Client: The residue that sets this site apart is a serine, the one where an acyl carrier protein carries its phosphopantetheine arm. The target is such a protein, from a member of the Mycoplasmatota, and the binder is an antibody Fv.

Target sequence: MENVKAKIIENFTRLARKKVVETDVVKDLKIDSLDLAEIIVLAEEEFNISISDQELMQIVTVQDVVDLVLSKV

Starting heavy and light chains: VH: EVKLVESGGGLVKPGGSLKLSCAASGFTVSDYEMSWVRQTPEKRLEWVVSISSSGSIAYLDSVKGRFTVSRDNARNILYLQMTSLRSEDTAMYFCARLRELDDDYTYGMDVWGAGTSVTVSS VL: DVLMTQTPLSLPVSLGDQASISCRSSQTILDDSDYFSFDWFLQKPGQSPKLLIYKVSNRFSGVPDRFSGSGSGTDFTLKISRVEAEDLGVYYCFQSLLRTHTFGGGTKLEIK

Computed backbone of the complex, before any changes:
Amino acid sequence: MENVKAKIIENFTRLARKKVVETDVVKDLKIDSLDLAEIIVLAEEEFNISISDQELMQIVTVQDVVDLVLSKV
Amino acid sequence: EVKLVESGGGLVKPGGSLKLSCAASGFTVSDYEMSWVRQTPEKRLEWVVSISSSGSIAYLDSVKGRFTVSRDNARNILYLQMTSLRSEDTAMYFCARLRELDDDYTYGMDVWGAGTSVTVSS
Amino acid sequence: DVLMTQTPLSLPVSLGDQASISCRSSQTILDDSDYFSFDWFLQKPGQSPKLLIYKVSNRFSGVPDRFSGSGSGTDFTLKISRVEAEDLGVYYCFQSLLRTHTFGGGTKLEIK
């Protein structure tokens, strides 16, 4: 019963203060880098995984975050 | 016009506590990401903590669980509560503002205070 | 857990010389990431650090055009085309990526 996509979209929606879909480009959501880091930490804690900053450098879309988390669960 | 003034430093024994203040003028602290950066006696700079405008926080690993950043928005002050202090925490502590420097989501520490000195010694 | 190694530690120059300061990251940095920042700071004697260069190569407001930054991957360089007395102090590189924030060890620029 993993709902990785839904949880990540929920956190992006809260910080961006608007509706977010998985195809959205992260930088266009106007959240700052520390807020993005918070989303990643929350995912690490929720799903008991570890993500390096090097892995995060490749992120463009919300779906990229979802895919990265899924690769670690 | 834009200014940061740190205070609250001093001499403390290992295991002790201090609370640093950073009073801001010319801008609203809660509108910006703010950081604490320290400079050791050997002149090395070390980032300590940042807090975003939305309240997201990241700490240097060696201070997690010992240091807490917070803001008093009514007084326009950034705080650093330090506990369980160690000799390696001895440093000049600066607060700094991060500002978006262009419209390409590029941020930099554009304003620094003059610092407040913390000495942790037996 | 990025290490930033600056060379040289001390750089004595004559006024008017070119100066070059290197900073090496222990990890490859993709400079097309929106969440990567690589900056240079100057700390003059008795002062707090001041932003000089941001995002590898952009001069901060008021910084003379004799300062230039460049680099990619693991290797970054600050150049001063013609050193002036006001350029004295310690230069620090700084890298951040989301949760990682690391200063280099510093390079002291000194005249003579």
């Amino acid at each position: 019963m993993e709902n990785v996509k839904a949880k990540i979209i929920e956190n992006f929606t809260r910080l961006a203060r608007k509706k977010v879909v998985e195809t959205d480009v992260v930088k266009d959501l106007k959240i700052d880098s520390l807020d993005l880091a918070e989303i990643i930490v929350l995912a690490e804690e929720e799903f008991n995984i570890s993500i390096s900053d090097q892995e995060l450098m490749q992120i463009v879309t919300v779906q990229d975050v979802v895919d990265l988390v899924l690769s670690k669960v | 016009e834009v200014k940061l003034v740190e205070s609250g430093g001093g001499l403390v024994k290992p295991g002790g506590s201090l609370k640093l203040s950073c009073a801001a003028s010319g801008f609203t602290v809660s509108d910006y990401e703010m950081s604490w950066v320290r400079q050791t006696p050997e002149k090395r700079l070390e980032w300590v903590v940042s807090i975003s405008s939305s309240g997201s926080i990241a700490y240097l690993d060696s201070v997690k669980g010992r240091f807490t950043v917070s803001r008093d928005n009514a007084r326009n002050i950034l705080y650093l509560q330090m506990t369980s202090l160690r000799s390696e925490d001895t440093a000049m502590y600066f607060c700094a503002r991060l500002r978006e420097l262009d419209d390409d989501y590029t941020y930099g520490m554009d304003v620094w205070g003059a610092g407040t000195s913390v000495t942790v010694s037996s | 857990d990025v290490l930033m190694t600056q060379t040289p530690l001390s750089l004595p120059v004559s006024l008017g010389d070119q100066a070059s300061i290197s900073c090496r990251s222990s990890q490859t940095i993709l400079d097309d990431s929106d969440y990567f920042s690589f900056d240079w700071f100057l700390q003059k004697p008795g002062q707090s650090p001041k932003l000089l260069i941001y995002k590898v190569s952009n001069r901060f407001s008021g910084v003379p055009d004799r300062f230039s930054g460049s680099g990619s991957g693991t290797d970054f360089t600050l150049k001063i085309s013609r050193v002036e007395a006001e350029d004295l102090g310690v230069y620090y590189c700084f890298q951040s990526l989301l949760r990682t924030h690391t200063f280099g060890g510093g390079t002291k620029l000194e005249i003579k």

Consultant: Residues are numbered sequentially along each chain. The target's serine is Ser33, flanked by Asp32 and Leu34. In the starting model the heavy chain covers Leu34 and Asp35, while the light chain reaches Lys27, Leu36, Asp53 and Met57. Both the complexes and the verdicts on binding are computed from models; nothing here is measured.

Client: The start is the first incumbent, then. Light Tyr35 lies against the target's Val26, Ser33 and Leu36 and hydrogen-bonds to the backbone of Lys27. Light Leu98 sits on Ser33, Leu36 and Leu56. How does binding shift, if at all, with proline in place of Tyr35 and phenylalanine in place of Leu98?

Consultant: It is predicted to shift downward, so the incumbent stays. Pro35 only grazes Ser33 and Leu36, while Phe98 rests on Leu36, Leu56 and Met57. Proline has neither the ring nor the hydroxyl of tyrosine, which probably hurts, though the two mutations aren't separated.

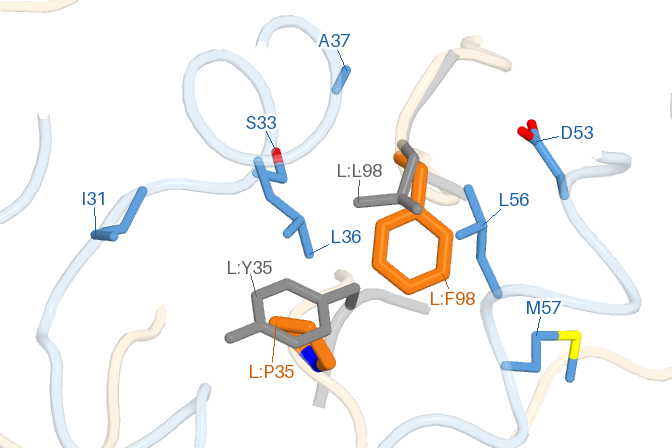
Proline in place of light Tyr35 and phenylalanine in place of light Leu98, near the target's Ser33, Leu36, Leu56 and Met57; old side chains are gray, new ones orange and target residues blue. Throughout, dashed lines are the polar contacts of just the one model drawn; a bond that most other predictions lack is treated as absent in the text.

Client: Next, tyrosine in place of heavy Ser56, which touches the target's Leu34, Asp35 and Glu38 and hydrogen-bonds to Asp35, plus histidine in place of light Leu98. Does this mutant bind better or worse than the incumbent?

Consultant: Worse, by the prediction, and the incumbent stays. Tyr56 keeps Leu34 and Glu38 but loses Asp35. His98 sits on Ser33 and Ala37, no longer on Leu36 or Leu56. A polar ring probably suits that greasy spot less well than leucine, but Tyr56 may share the blame.

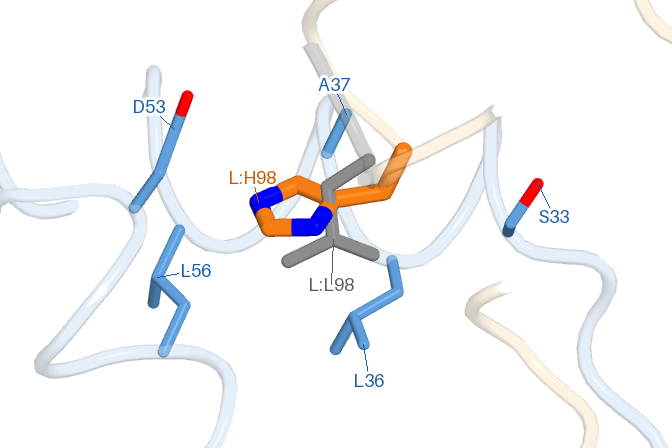
Histidine in place of light Leu98, with the target's Ser33, Leu36, Ala37 and Leu56.

Client: Light Arg99 forms salt bridges with the target's Glu44 and Asp53, hydrogen-bonds to the backbone of Ile51 and rests on Ala37. Heavy Ile57 just brushes Leu34. What is the net effect of valine in place of Arg99 and histidine in place of Ile57?

Consultant: A net loss in predicted binding; neither mutation is kept. Val99 makes only glancing contact with Leu34 and Ala37, and His57 brushes Leu34 as before. The likely reason is that valine has no charge to offer the two acids.

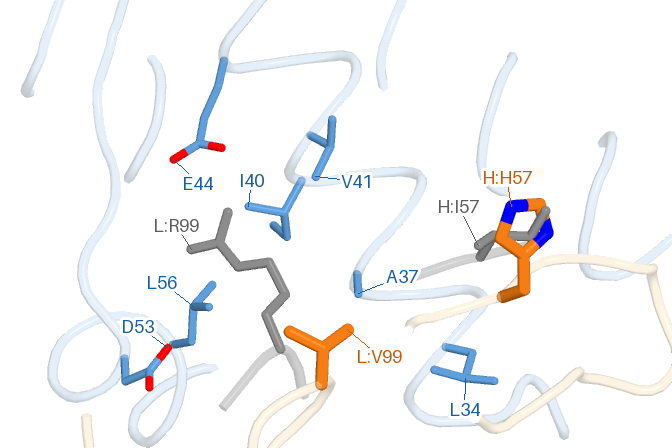
Valine in place of light Arg99 and histidine in place of heavy Ile57, with the target's Leu34, Ala37, Glu44 and Asp53.

Client: What's the verdict on arginine in place of heavy Ser54, which hydrogen-bonds to the target's Asp35, together with isoleucine in place of light Leu98?

Consultant: Favourable: binding is predicted to improve, and both mutations enter the incumbent. Arg54 hydrogen-bonds to the backbone of Leu15 and lies along Asp35 and Arg17, despite sharing Arg17's charge. Ile98 sits on Ala37 and Leu56. Arginine's longer reach may help, but the pair can't be untangled.

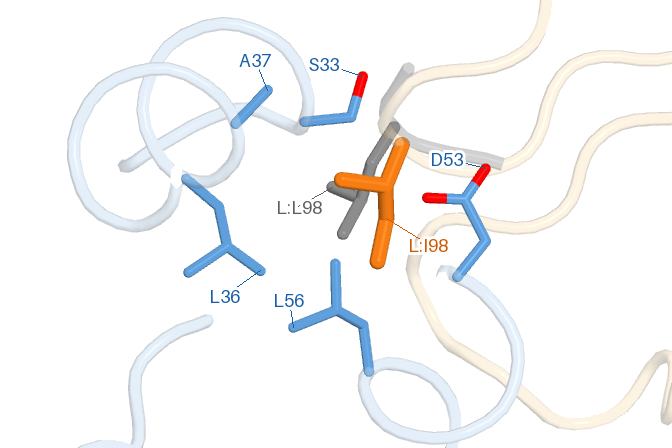
Isoleucine in place of light Leu98, with the target's Ser33, Leu36, Ala37 and Leu56.

Client: Heavy Ser53 grazes the target's Arg17, and heavy Leu101 grazes Lys30. Does binding shift with proline in place of Ser53 and phenylalanine in place of Leu101?

Consultant: No shift is predicted, and the incumbent stays. Pro53 grazes Asp32 instead, and Phe101 has no lasting contact with the target. Both positions seem to sit at the margin, so there is little to gain or lose.

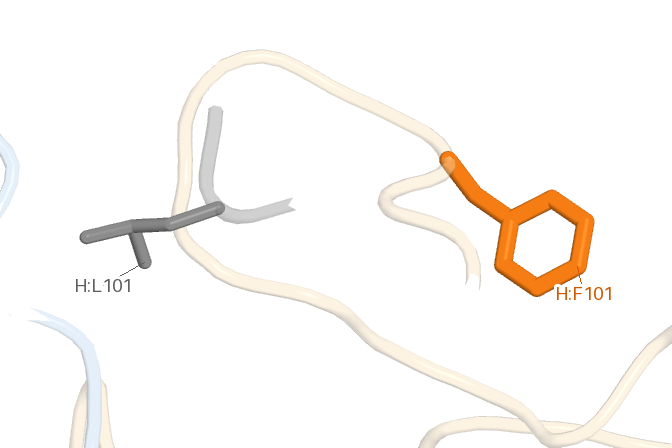
Phenylalanine in place of heavy Leu101, with the old binder laid onto the new pose and no target residue close enough to be drawn.

Client: Now three mutations: glycine in place of heavy Ser50, which skims the target's Leu34; phenylalanine in place of light Thr28, which has no steady contact; and phenylalanine in place of light Tyr35, now resting on Ser33 and Leu36 only. Better or worse than the incumbent?

Consultant: Better, the prediction says, so all three are carried forward. Phe35 adds Val26 to its contacts, Phe28 makes a backbone hydrogen bond to Gln54, and Gly50 still skims Leu34. A greasy ring suits Val26 and Leu36, though the gain can't be pinned on one mutation.

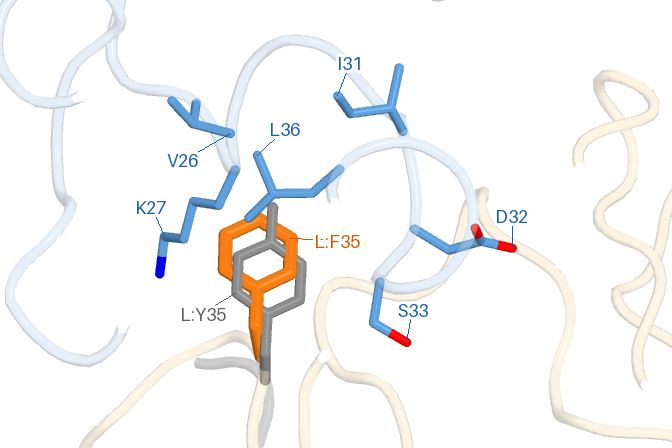
Phenylalanine in place of light Tyr35, with the target's Val26, Ser33 and Leu36.

Client: What is the net effect of alanine in place of heavy Arg54, asparagine in place of light Phe28 and lysine in place of light Ile98? Arg54 and Phe28 touch the target as you describe, and Ile98 now sits on Leu36, Ala37 and Leu56.

Consultant: A net loss in predicted binding, and the incumbent stays. Lys98 gains a salt bridge with Glu44, but light Arg99 loses its own. Ala54 rests on Leu15, and Asn28 merely grazes Met57. One charge pair may simply have replaced another; the whole pose also shifts, so blame can't be assigned.

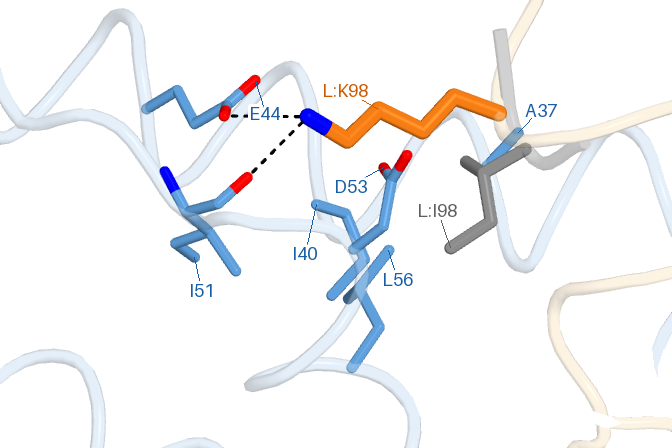
Lysine in place of light Ile98, with the old binder laid onto the new pose and the target's Ala37, Ile40, Glu44 and Leu56.

Client: What's the verdict on serine in place of heavy Arg54, with its contacts to the target's Leu15, Arg17 and Asp35, plus proline in place of light Leu97, which skims Asp53?

Consultant: Neutral: predicted binding is unchanged, and the incumbent stays. Ser54 hydrogen-bonds to Asp35, Pro97 rests on Met57, and heavy Ser53 picks up hydrogen bonds to Asp32. These new polar contacts may offset the loss of arginine's.

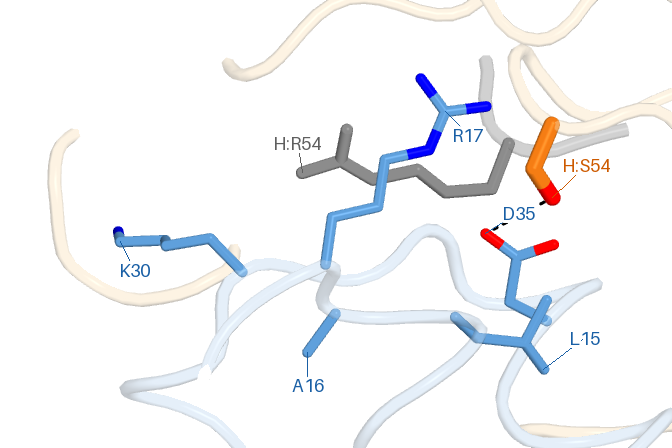
Serine in place of heavy Arg54, with the target's Leu15, Arg17, Lys30 and Asp35.

Client: Heavy Ser52 rests on the target's Leu34 and hydrogen-bonds to Asp35; heavy Gly50 skims Leu34. How does binding shift with aspartate in place of Ser52 and glutamine in place of Gly50?

Consultant: Sharply downward, by prediction, and neither mutation is kept. Gln50 settles on Leu34, while Asp52 ends up near both Asp32 and Asp35. Repulsion between acids is the likely reason, although Gln50 could contribute.

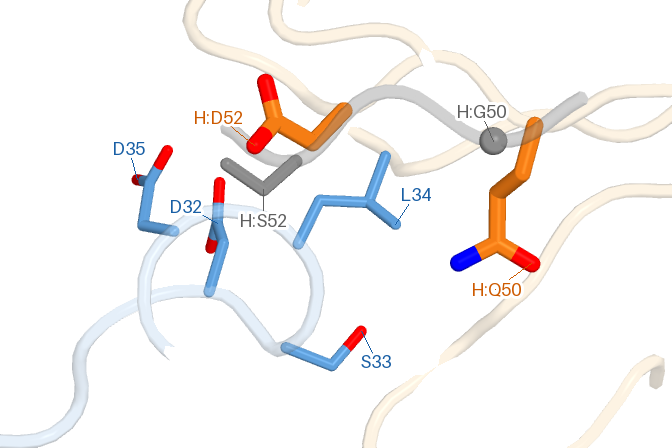
Aspartate in place of heavy Ser52 and glutamine in place of heavy Gly50, with the target's Asp32, Ser33, Leu34 and Asp35.

Client: Take tryptophan in place of heavy Gly50, tryptophan in place of light Arg99, and asparagine in place of light Thr100, which skims the target's Asp53. Arg99 still holds Glu44 and Asp53. Better or worse?

Consultant: Far worse, according to the prediction; the incumbent stays. The model can't place any of the three new residues reliably, so their contacts explain nothing. Losing arginine's charge is a plausible contributor, as it was with valine.

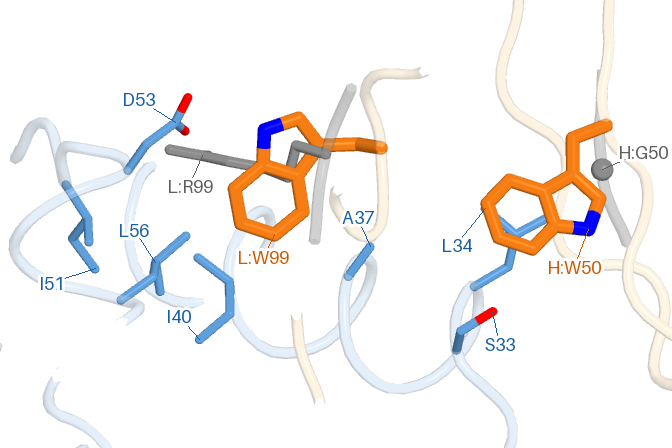
Tryptophan in place of light Arg99 and of heavy Gly50, with the target's Leu34, Ala37, Ile51 and Asp53.

Client: Light Asp34 forms a salt bridge with the target's Lys27, and light Phe35 rests on Val26, Ser33 and Leu36. What is the net effect of isoleucine in place of Asp34 and tyrosine in place of Phe35?

Consultant: A net gain in predicted binding, and both join the incumbent, returning position 35 to its starting residue. Ile34 gives up the salt bridge but lies against Val26, Lys27, Leu36 and Ile59. Tyr35 hydrogen-bonds to the backbone of Ile31 and touches Asp32, Ser33 and Leu36. Isoleucine probably suits this mostly greasy pocket, though Tyr35 may share the credit.

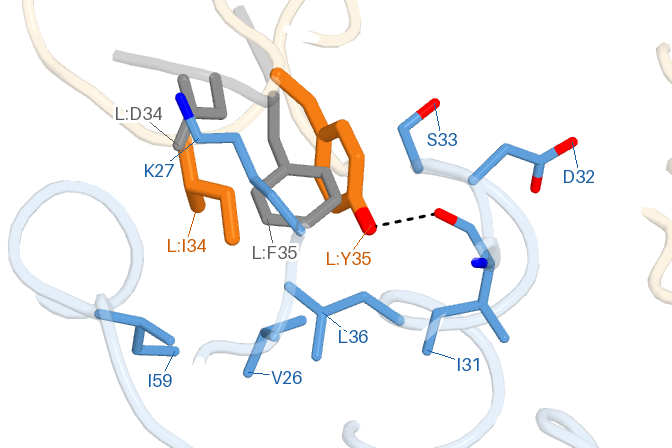
Isoleucine in place of light Asp34 and tyrosine in place of light Phe35, with the target's Val26, Lys27, Ile31, Leu36 and Ile59.

Client: What's the verdict on isoleucine in place of heavy Gly50 and lysine in place of heavy Ile51? Both old residues only skim the target's Leu34.

Consultant: Unfavourable, with much weaker binding predicted; the incumbent stays. Ile50 presses on Leu34 and Lys51 skims it, but heavy Glu33 and Trp47 lose their hold on that leucine. Bulk at position 50 may crowd them out, though Lys51 is a possible culprit too.

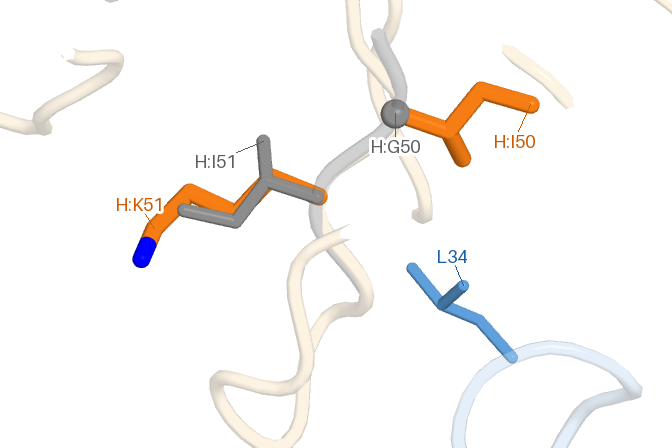
Isoleucine in place of heavy Gly50 and lysine in place of heavy Ile51, with the target's Leu34.

Client: How does binding shift with aspartate in place of light Ile34, which lies against the target's Val26, Lys27, Leu36 and Ile59, and leucine in place of light Ile98, on Leu36, Ala37 and Leu56?

Consultant: Downward, the prediction says, so both isoleucines stay. Asp34 regains the salt bridge with Lys27 but loses the other three residues. Leu98 touches Ser33, Leu36 and Leu56. The lost greasy contact at position 34 probably outweighs the charge pair, with Leu98 a possible factor.

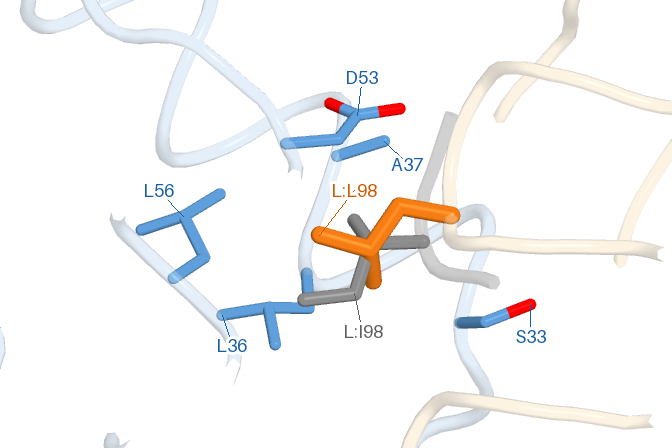
Leucine in place of light Ile98, with the target's Ser33, Leu36, Ala37 and Leu56.

Client: Heavy Glu33 rests on the target's Leu34, with its negative charge close to Asp32. Is the mutant with valine in place of Glu33 and alanine in place of light Ile98 better or worse?

Consultant: Worse, as predicted, and the incumbent stays. Val33 moves onto Asp32, and Ala98 barely reaches the residues Ile98 covered. Alanine is probably too small to fill that space, but the loss of Glu33 may matter as well.

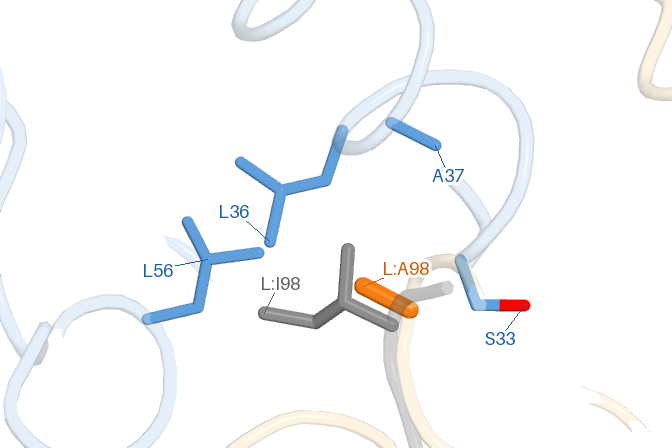
Alanine in place of light Ile98, with the target's Ser33, Leu36, Ala37 and Leu56.

Client: Heavy Ser56 touches the target's Leu34, Asp35 and Glu38 and hydrogen-bonds to both acids. Light Thr100 skims Asp53. What is the net effect of glycine in place of Ser56 and aspartate in place of Thr100?

Consultant: A large net loss in predicted binding; neither is kept. Gly56 retains only a backbone hydrogen bond to Asp35, and Asp100 skims Asp53. Glycine has no side chain to replace serine's contacts, but an acid beside Asp53 could also hurt.

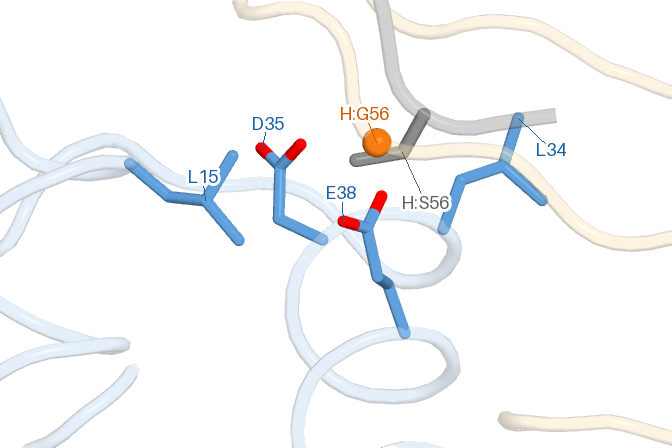
Glycine in place of heavy Ser56, with the target's Leu15, Leu34, Asp35 and Glu38.

Client: So which design finishes as the overall best?

Consultant: The incumbent with light Ile34 and Tyr35, which is predicted to bind far better than the start. It also carries heavy Gly50 and Arg54, and light Phe28 and Ile98.

Final heavy and light chains: VH: EVKLVESGGGLVKPGGSLKLSCAASGFTVSDYEMSWVRQTPEKRLEWVVGISSRGSIAYLDSVKGRFTVSRDNARNILYLQMTSLRSEDTAMYFCARLRELDDDYTYGMDVWGAGTSVTVSS VL: DVLMTQTPLSLPVSLGDQASISCRSSQFILDDSIYFSFDWFLQKPGQSPKLLIYKVSNRFSGVPDRFSGSGSGTDFTLKISRVEAEDLGVYYCFQSLIRTHTFGGGTKLEIK

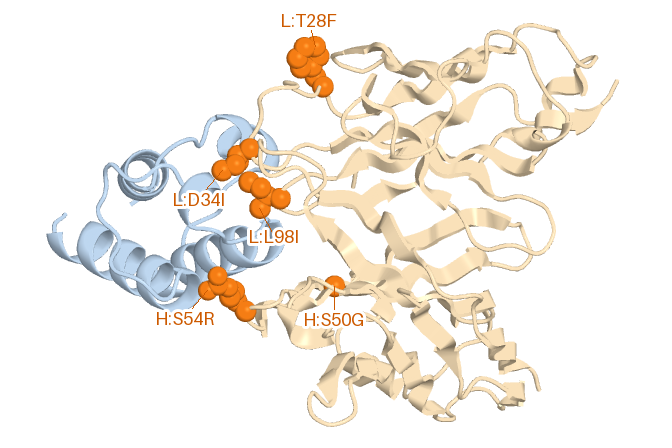
The whole final complex, target pale blue and binder pale orange, with the side chains that differ from the start as orange spheres.

Client: What does this target want from a binder?

Consultant: The predictions favor greasy side chains from the light chain around the target's Val26, Leu36 and Leu56. Isoleucine is the best choice seen at light 34 and 98; at 98, leucine, alanine and lysine all came out behind it, each alongside other mutations. Light 35 favors an aromatic ring, and tyrosine and phenylalanine both appear in improved designs.

Around the greasy patch, charge and polarity matter. Light Arg99 answers Glu44 and Asp53, and both replacements tried there lost ground. Heavy Ser56 suits Asp35 and Glu38 better than tyrosine or glycine seemed to. Heavy Arg54 makes useful contacts, but serine did about as well in its one direct comparison, so arginine isn't essential.

Two things are best avoided. One is larger residues at heavy 50, where glutamine, tryptophan and isoleucine each featured in a steep predicted loss. The other is new acid near Asp32, Asp35 or Asp53. Both cautions are provisional, because every one of those mutations had company.